# Fitting a helical minibinder to a bacterial chaperone ATPase

A patch of methionine, leucine and valine side chains, bordered by glutamines and charged residues, poses a double problem. A binder has to cover the nonpolar surface while leaving the polar groups access to partners or to water. Here the patch lies on a mostly helical surface of an ATPase with chaperone activity from Betaproteobacteria, and the binder is a 63-residue miniprotein.

Target sequence, possibly a single domain: MSHDEDLHRDSQVMVPPSFVALYLRPGSSKPTDTRAHIAQRHELCEDMAQMLSEQAATQRAVLSVTEHDVLLRVGRGLLASINVFSPAEARWVLRRLAELLDWPPLPDEALAEEGGAPPA

Starting binder: QRRRREEEEEEERRRERKRELLIAHIKILEIFIQDYRGLNSSQYRRVRKTLREIIRKARRRLR

Here is the predicted structure of the unmutated complex.
Amino acid sequence: MSHDEDLHRDSQVMVPPSFVALYLRPGSSKPTDTRAHIAQRHELCEDMAQMLSEQAATQRAVLSVTEHDVLLRVGRGLLASINVFSPAEARWVLRRLAELLDWPPLPDEALAEEGGAPPA
Amino acid sequence: QRRRREEEEEEERRRERKRELLIAHIKILEIFIQDYRGLNSSQYRRVRKTLREIIRKARRRLR
């Protein structure tokens, strides 16, 4: 049995428009980087979202914290990793993570205004 | 020579991206551990132990 995404990878590798948009100047449809590099960045961001999803779900369930609290903590960590992900990529990862978990996404302003409630 | 150099550069870039992914993952898990450090229930202790194991494995892969 192959990996979870093998059939989709074998058929076609597609970068979502939401990710391509991170590499467009305002008002332009021409990306600011090569298609190959954008695809590599997308794969890294998707991998990060997948890696985080198991732990995010476990922590919500085991610790009885809200989905919002988990996403805020993850978002802070992603933004702190600026040497790996740009802020736009970090926000994309967080939105993708929420999609994978079927959780309401954080609005972008939540990361800019306040963090989640601190633990005791 | 040129082909070999290009292949070596591409492989190095892939390895560096994988290392960066693991480093970022560790940092995020460390934030969870830090947020939970004063909480003493068995659930919080279990989660912190699991996170430390994941971090330990990721650090070994970074060697």
């Amino acid at each position: 049995m192959s990996h979870d995404e093998d059939l989709h990878r074998d058929s076609q590798v597609m970068v979502p428009p939401s990710f391509v948009a991170l590499y467009l100047r305002p008002g332009s449809s021409k990306p600011t980087d090569t298609r190959a590099h954008i695809a590599q960045r997308h794969e890294l961001c998707e991998d990060m979202a997948q890696m985080l999803s198991e732990q995010a779900a476990t922590q919500r369930a085991v610790l009885s914290v809200t989905e919002h609290d988990v996403l805020l903590r993850v978002g802070r960590g992603l933004l702190a990793s600026i040497n790996v992900f740009s802020p736009a990529e970090a926000r994309w990862v967080l939105r993708r993570l929420a999609e994978l978990l079927d959780w309401p996404p954080l609005p972008d302003e939540a990361l800019a205004e306040e963090g989640g409630a601190p633990p005791a | 020579q040129r082909r070999r150099r290009e292949e070596e550069e591409e492989e190095e870039r892939r390895r560096e991206r994988k290392r960066e992914l693991l480093i970022a993952h560790i940092k995020i898990l460390e934030i969870f551990i830090q947020d939970y450090r004063g909480l003493n229930s068995s659930q919080y202790r279990r989660v912190r132990k699991t996170l430390r194991e994941i971090i330990r494995k990721a650090r070994r892969r970074l060697r």

All structures and binding outcomes below come from computational prediction, and none has been measured in an experiment. Each step mutates the reference, meaning the best design so far, and its mutations are discarded unless the result becomes the new reference.

## Step 1: Asp35

Methionine goes in place of the binder's Asp35, which forms a salt bridge from helix 1 to target Arg73. The mutant scores below the starting design. Methionine still lies against Arg73 but cannot pair with its charge, which probably explains the cost. Binder Val47 also loses contact with target Gln59 and Leu63.

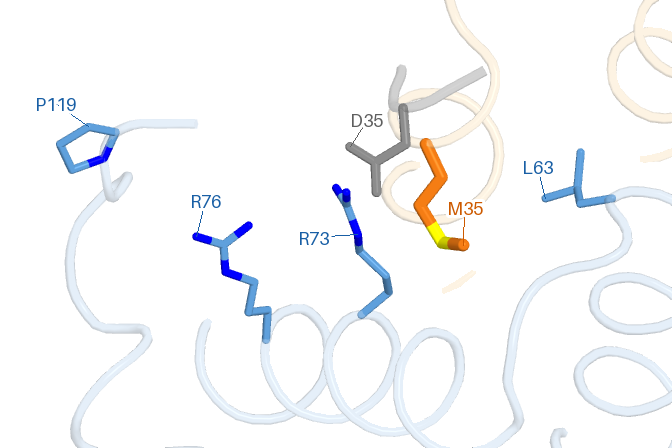
Methionine (orange, new) in place of Asp35 (gray, old), with target residues in blue, including Arg73 and Arg76. Only one of the repeated predictions is pictured each time, with dashes for its possible hydrogen bonds; the discussion ignores those that don't recur across predictions.

## Step 2: Glu20, Ala24, Tyr44 and Val47

This step puts phenylalanine in place of Glu20, isoleucine in place of Ala24, phenylalanine in place of Tyr44 and methionine in place of Val47. The first two originally touch target Val84, while the others, on helix 2, meet target Leu63. Predicted binding is weaker. The binder cannot be placed reliably, so no contact explains the loss.

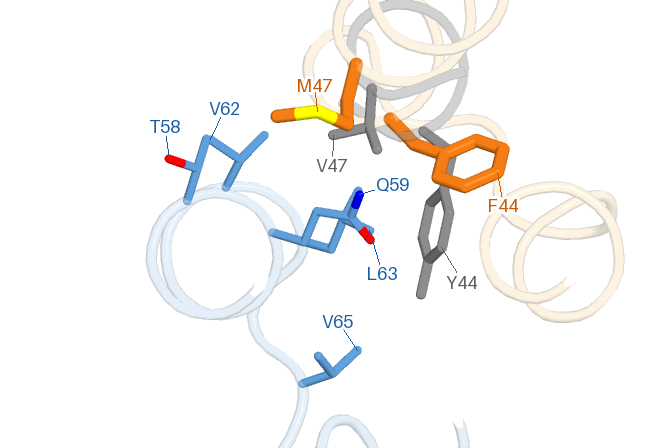
Methionine for Val47 and phenylalanine for Tyr44, near target Gln59, Val62 and Leu63.

## Step 3: Asp35

Threonine is tried in place of Asp35, the partner of target Arg73. The result is a poorer predicted binder, and its placement is uncertain. Two quite different neutral residues have now fallen short, suggesting that the negative charge matters.

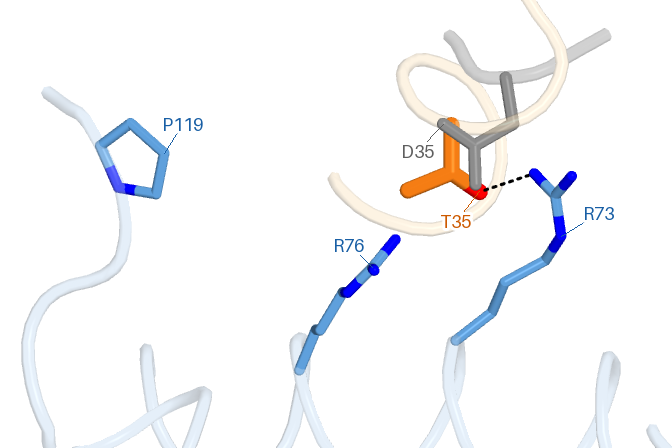
Threonine for Asp35, with target Arg73 and Arg76.

## Step 4: His25

Tyrosine goes in place of His25, which rests on target Met48 and Met51 from helix 1. Predicted binding is stronger, and this design becomes the reference. Tyr25 keeps both methionine contacts and also reaches target Leu52, so its larger ring plausibly covers more of the nonpolar patch.

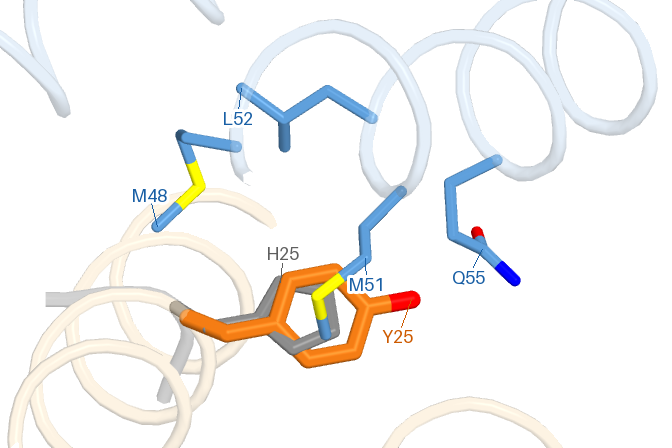
Tyrosine for His25, beside target Met48, Met51 and Leu52.

## Step 5: Leu29

The mutation is asparagine in place of Leu29, which only grazes target Gln55. It is predicted to destabilize the complex. Asn29 and binder Tyr25 both gain hydrogen bonds to Gln55, but Asp35 loses its salt bridge and Tyr44 leaves target Leu63. Hydrogen bonds that merely replace those to water may not repay such losses.

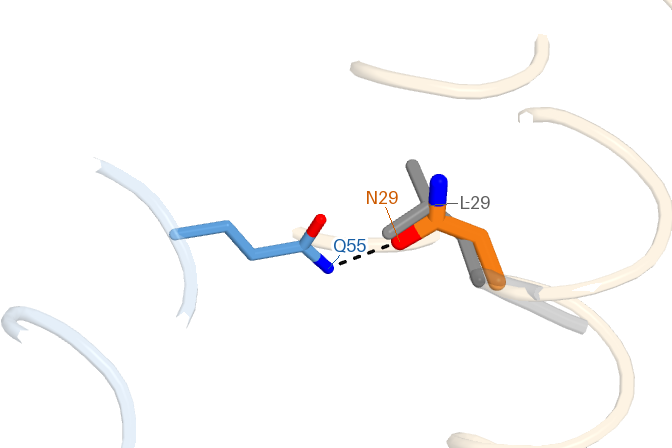
Asparagine for Leu29, next to target Gln55.

## Step 6: Leu22

With phenylalanine in place of Leu22, which just brushes target Met51, the design scores below the reference. The ring does settle against Met51, but binder Tyr36 loses its hydrogen bond to target Gln59, and Tyr44 again leaves Leu63. The added bulk may disturb the fit farther along.

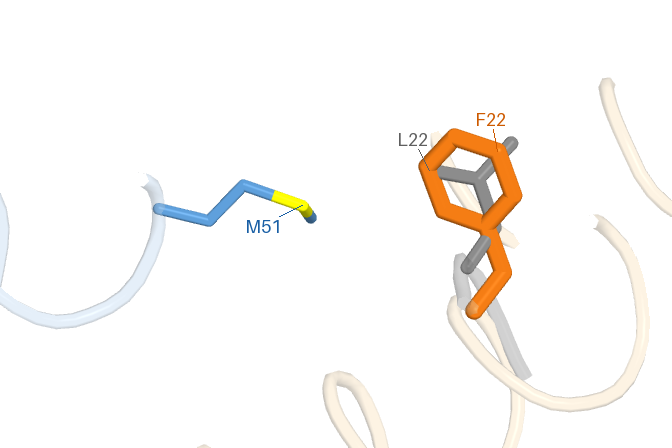
Phenylalanine for Leu22, beside target Met51.

## Step 7: Glu20, Tyr25, Phe32 and Val47

This design has isoleucine in place of Glu20, histidine in place of Tyr25, lysine in place of Phe32 and isoleucine in place of Val47. In the reference, Glu20 pairs with target Arg41, Tyr25 covers the methionines, Phe32 meets target Gln59, Arg73 and Val74, and Val47 touches target Gln59, Val62 and Leu63.

Predicted binding is far weaker. His25 gives up Leu52, reversing step 4, and the salt bridges of Glu20 and Asp35 disappear. Lys32 hydrogen-bonds to Gln59 but brings a positive charge beside Arg73. Any of these changes could contribute.

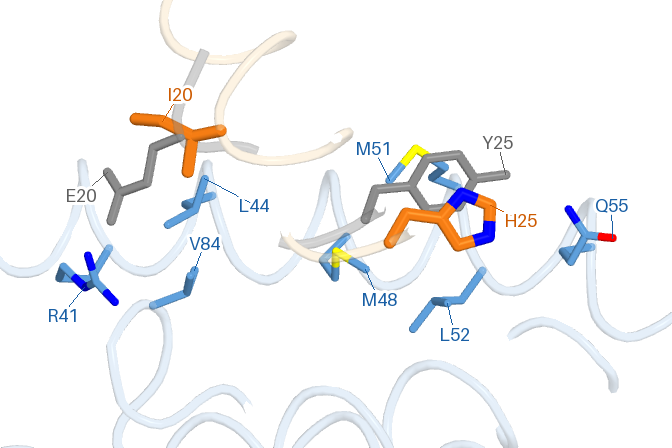
Histidine for Tyr25 and isoleucine for Glu20, with target Arg41, Met48, Met51, Leu52 and Val84.

## Step 8: Arg17, Ala24, Asp35 and Gln43

Tyrosine goes in place of Arg17, tryptophan in place of Ala24, glutamate in place of Asp35 and tryptophan in place of Gln43. Arg17 and Asp35 pair with target Glu43 and Arg73, Ala24 touches target Val84, and Gln43 skims target Val62 and Leu63.

The mutant is expected to be a weaker binder. Every new side chain finds contacts, with Glu35 pairing with target Arg76. However, the binder shifts, and its Ile28 leaves target Leu52 and Gly77. Gains at the edges seem to come at the expense of the center.

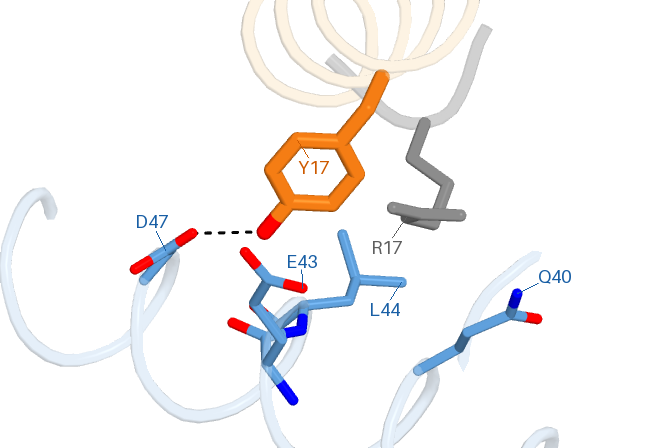
Tyrosine for Arg17, among target Gln40, Glu43, Leu44 and Asp47.

## Step 9: Gln43

Phenylalanine stands in place of Gln43, a helix 2 residue in light contact with target Val62 and Leu63. This design scores far below the reference. The ring rests on Val62, and the contacts do not explain so large a drop.

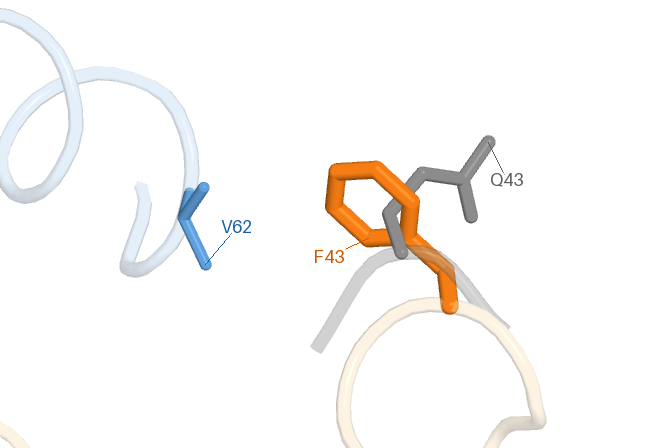
Phenylalanine for Gln43 near target Val62, with the old binder overlaid on the new pose.

## Step 10: Tyr25

Glutamate goes in place of Tyr25, which covers target Met48, Met51 and Leu52. The mutant is a much poorer predicted binder, and no dependable arrangement of the complex emerges. Burying a charge against nonpolar side chains is costly, which fits the preference here for tyrosine or histidine.

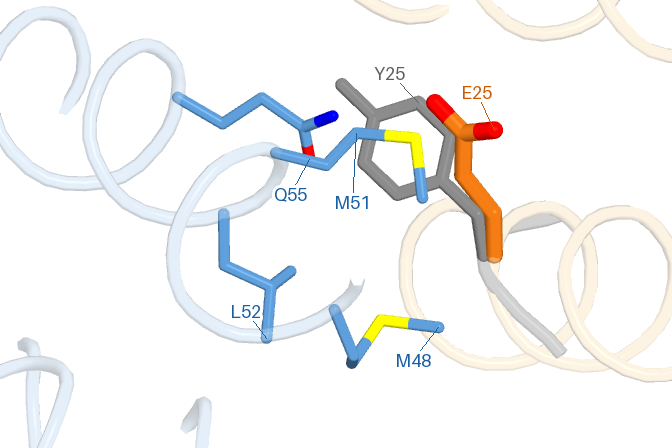
Glutamate for Tyr25, with target Met48, Met51 and Leu52.

## Step 11: Ile31

Serine goes in place of Ile31, which lies against target Gly77. The mutation is predicted to stabilize the complex and joins Tyr25 in the reference. Ser31 makes no persistent target contact, while binder Arg17 gains one with target Gln40. A smaller side chain may let the helix sit more comfortably, though the contacts do not establish this.

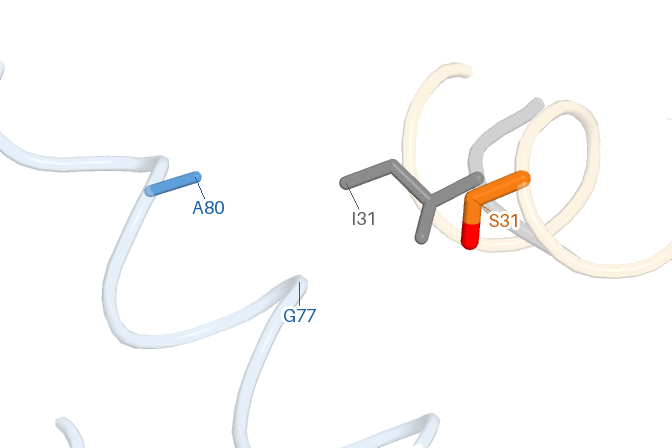
Serine for Ile31, near target Gly77 and Ala80.

## Step 12: Arg14

Glutamate in place of Arg14 reverses a charge that pairs with target Glu43. Predicted binding is essentially unchanged, and the reference stays. Glu14 finds no lasting partner, so this outlying salt bridge appears to contribute little.

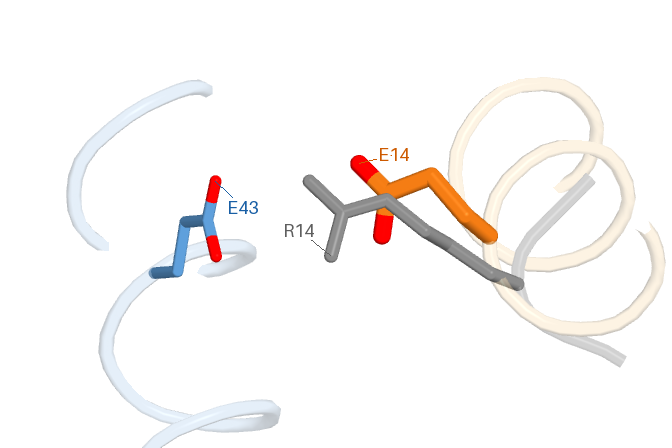
Glutamate for Arg14, with target Glu43.

## Step 13: Leu51

On helix 2, glutamine goes in place of Leu51, which lightly touches target Gln55 and Gln59. The design scores below the reference. Gln51 has no regular target contact, and binder Ala24, Ile28 and Tyr44 each lose a nonpolar one. Leucine may help hold the binder's helices in position.

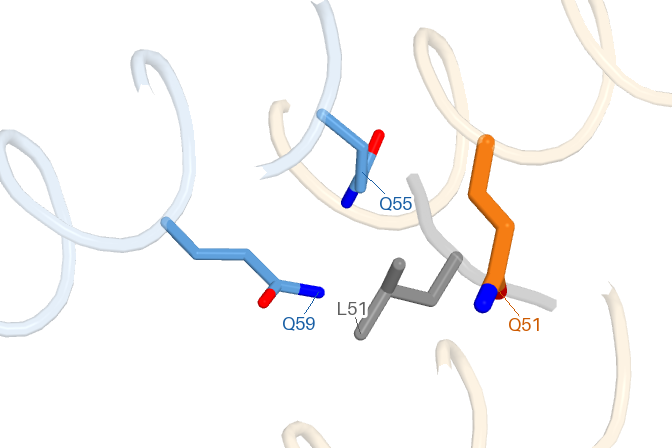
Glutamine for Leu51, near target Gln55 and Gln59.

## Step 14: Glu20, Leu21, Leu51 and Ile54

This step puts lysine in place of Glu20, isoleucine in place of Leu21, and valine in place of both Leu51 and Ile54. Leu21 sits against target Leu44, Asp47, Met48 and Met51, whereas the other three hardly reach the target.

Predicted binding is weaker. Ile21 keeps Leu44 but trades the rest for target Val84 and Phe85, and binder Tyr36 loses its hydrogen bond. Leaving the methionines is a plausible cause, though the four mutations cannot be separated.

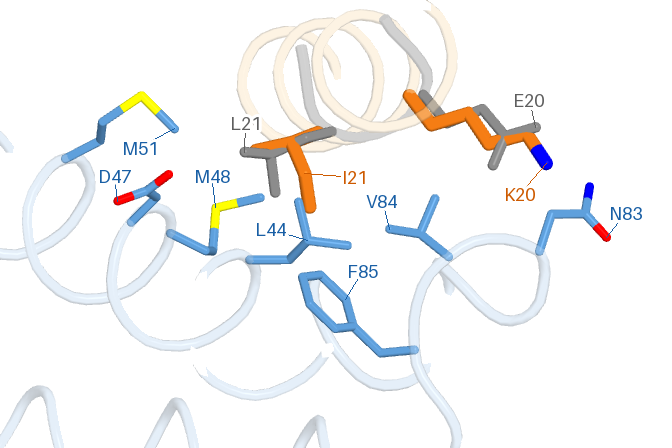
Isoleucine for Leu21 and lysine for Glu20, with target Leu44, Met48, Met51, Val84 and Phe85.

## Step 15: Tyr36

Serine goes in place of Tyr36, which hydrogen-bonds to target Gln59 and also touches Leu63 and Arg73. The result is a poorer predicted binder. Serine seems too short to maintain these contacts. Binder Asp35 gains a salt bridge to target Arg76, but binder Arg37 also approaches that arginine and may repel it.

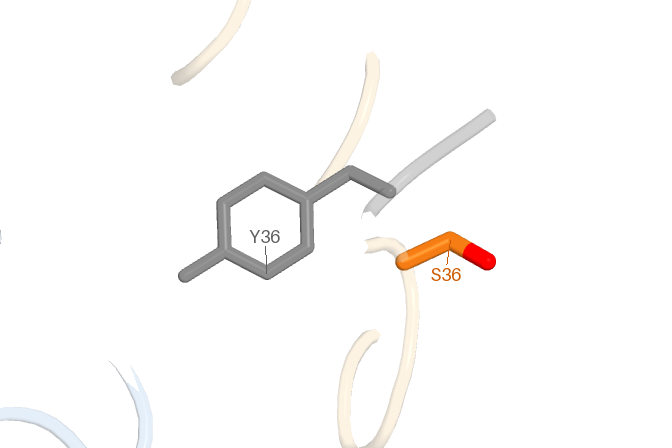
Serine for Tyr36, with the old binder overlaid on the new pose and no target residue near enough to draw.

## Step 16: Arg14, Leu21, Phe32 and Leu51

The binder receives methionine in place of Arg14, glutamate in place of Leu21, alanine in place of Phe32 and proline in place of Leu51. Arg14 pairs with target Glu43, Leu21 and Phe32 lie on the nonpolar patch, and Leu51 skims its border.

The design scores far below the reference, and its position on the target is unresolved. A charge facing the methionines, a missing aromatic ring and a helix-breaking proline are all reasonable suspects.

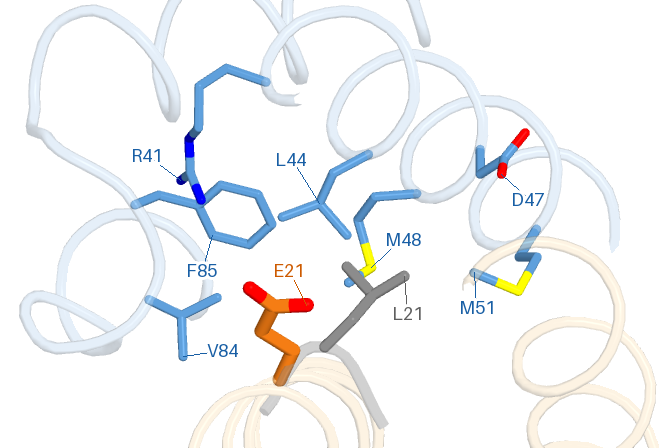
Glutamate for Leu21, among target Leu44, Asp47, Met48 and Met51.

## Step 17: Leu21, Ala24, Tyr25 and Tyr36

Tryptophan goes in place of both Leu21 and Tyr25, serine in place of Ala24, and methionine in place of Tyr36. Leu21 and Tyr25 share target Met48 and Met51, Ala24 touches target Val84, and Tyr36 hydrogen-bonds to target Gln59.

This design is expected to be a stronger binder and becomes the reference. Both tryptophans keep their predecessors' contacts, and Trp21 adds a hydrogen bond to the backbone of target Leu44. Ser24 hydrogen-bonds to target Ser81 and touches Val84 and Phe85. Met36 still meets target Gln59 and Arg73, without the hydrogen bond. Broader coverage of the methionines and new polar partners probably help, but no single mutation can take the credit.

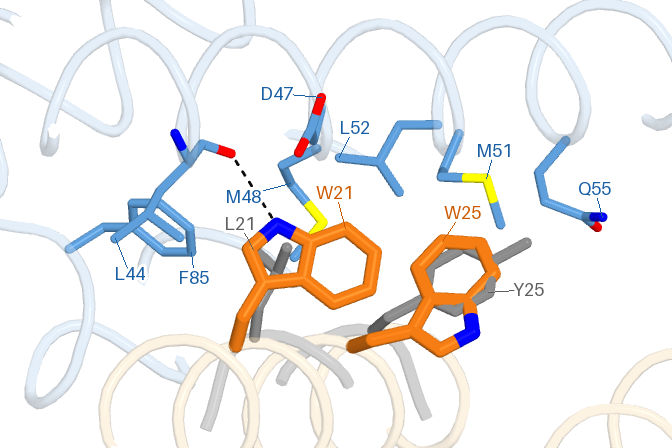
Tryptophans for Leu21 and Tyr25, with target Leu44, Asp47, Met48, Met51 and Leu52.

## Step 18: Glu20, Lys27, Ser31 and Val47

This step puts histidine in place of Glu20, arginine in place of Lys27, glutamate in place of Ser31 and arginine in place of Val47. Glu20 touches target Val84, Lys27 meets target Ser81, Ser31 grazes target Arg76 and Gly77, and Val47 rests on target Val62 and Leu63.

Predicted binding is much weaker. The three new helix 1 residues hold no consistent contacts, and the binder shifts, with Arg47 reaching target Met51 and Glu54. A charge at position 47 may be a poor match for the original nonpolar partners, although it is not tested alone.

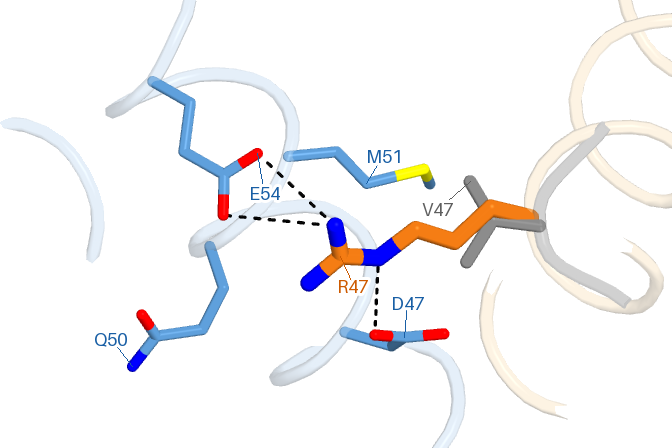
Arginine for Val47 near target Met51 and Glu54, with the old binder overlaid on the new pose.

## What this target wants from a binder

The best design comes from step 17 and is a far better predicted binder than the start. It carries the new residues Trp21, Ser24, Trp25, Ser31 and Met36.

Final binder: QRRRREEEEEEERRRERKREWLISWIKILESFIQDMRGLNSSQYRRVRKTLREIIRKARRRLR

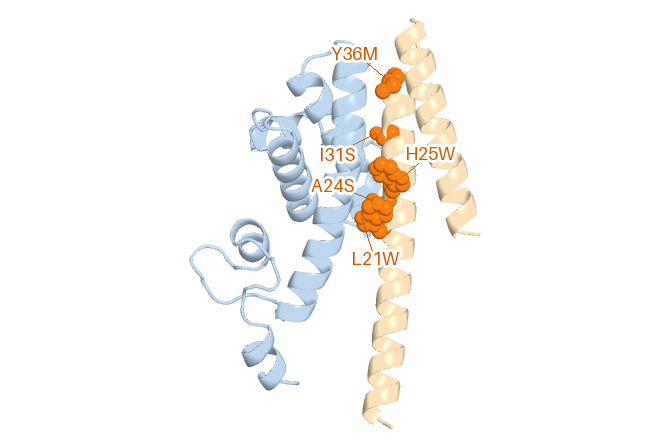
The final complex, with the target pale blue, the binder pale orange and the changed side chains as orange spheres.

The predictions favor an interface carried mainly by helix 1. Large nonpolar side chains at binder positions 21 and 25, both tryptophan in the best design, cover target Met48 and Met51. Binder Ile28 and Phe32 extend that surface across target Leu52, Val74 and Leu78, though neither is mutated alone.

Around this core, they favor aspartate at 35, facing target Arg73 and Arg76, and a side chain at 36 long enough to reach target Gln59. Small residues appear to suit 24 and 31. On helix 2, Tyr44 and Val47 cover target Leu63, and leucine is preferred to glutamine at 51.

The predictions argue against putting charge on the nonpolar patch, neutralizing position 35, or adding phenylalanine at 22 or 43. A new contact at the rim often comes with losses elsewhere, so each mutation is best judged across the whole interface.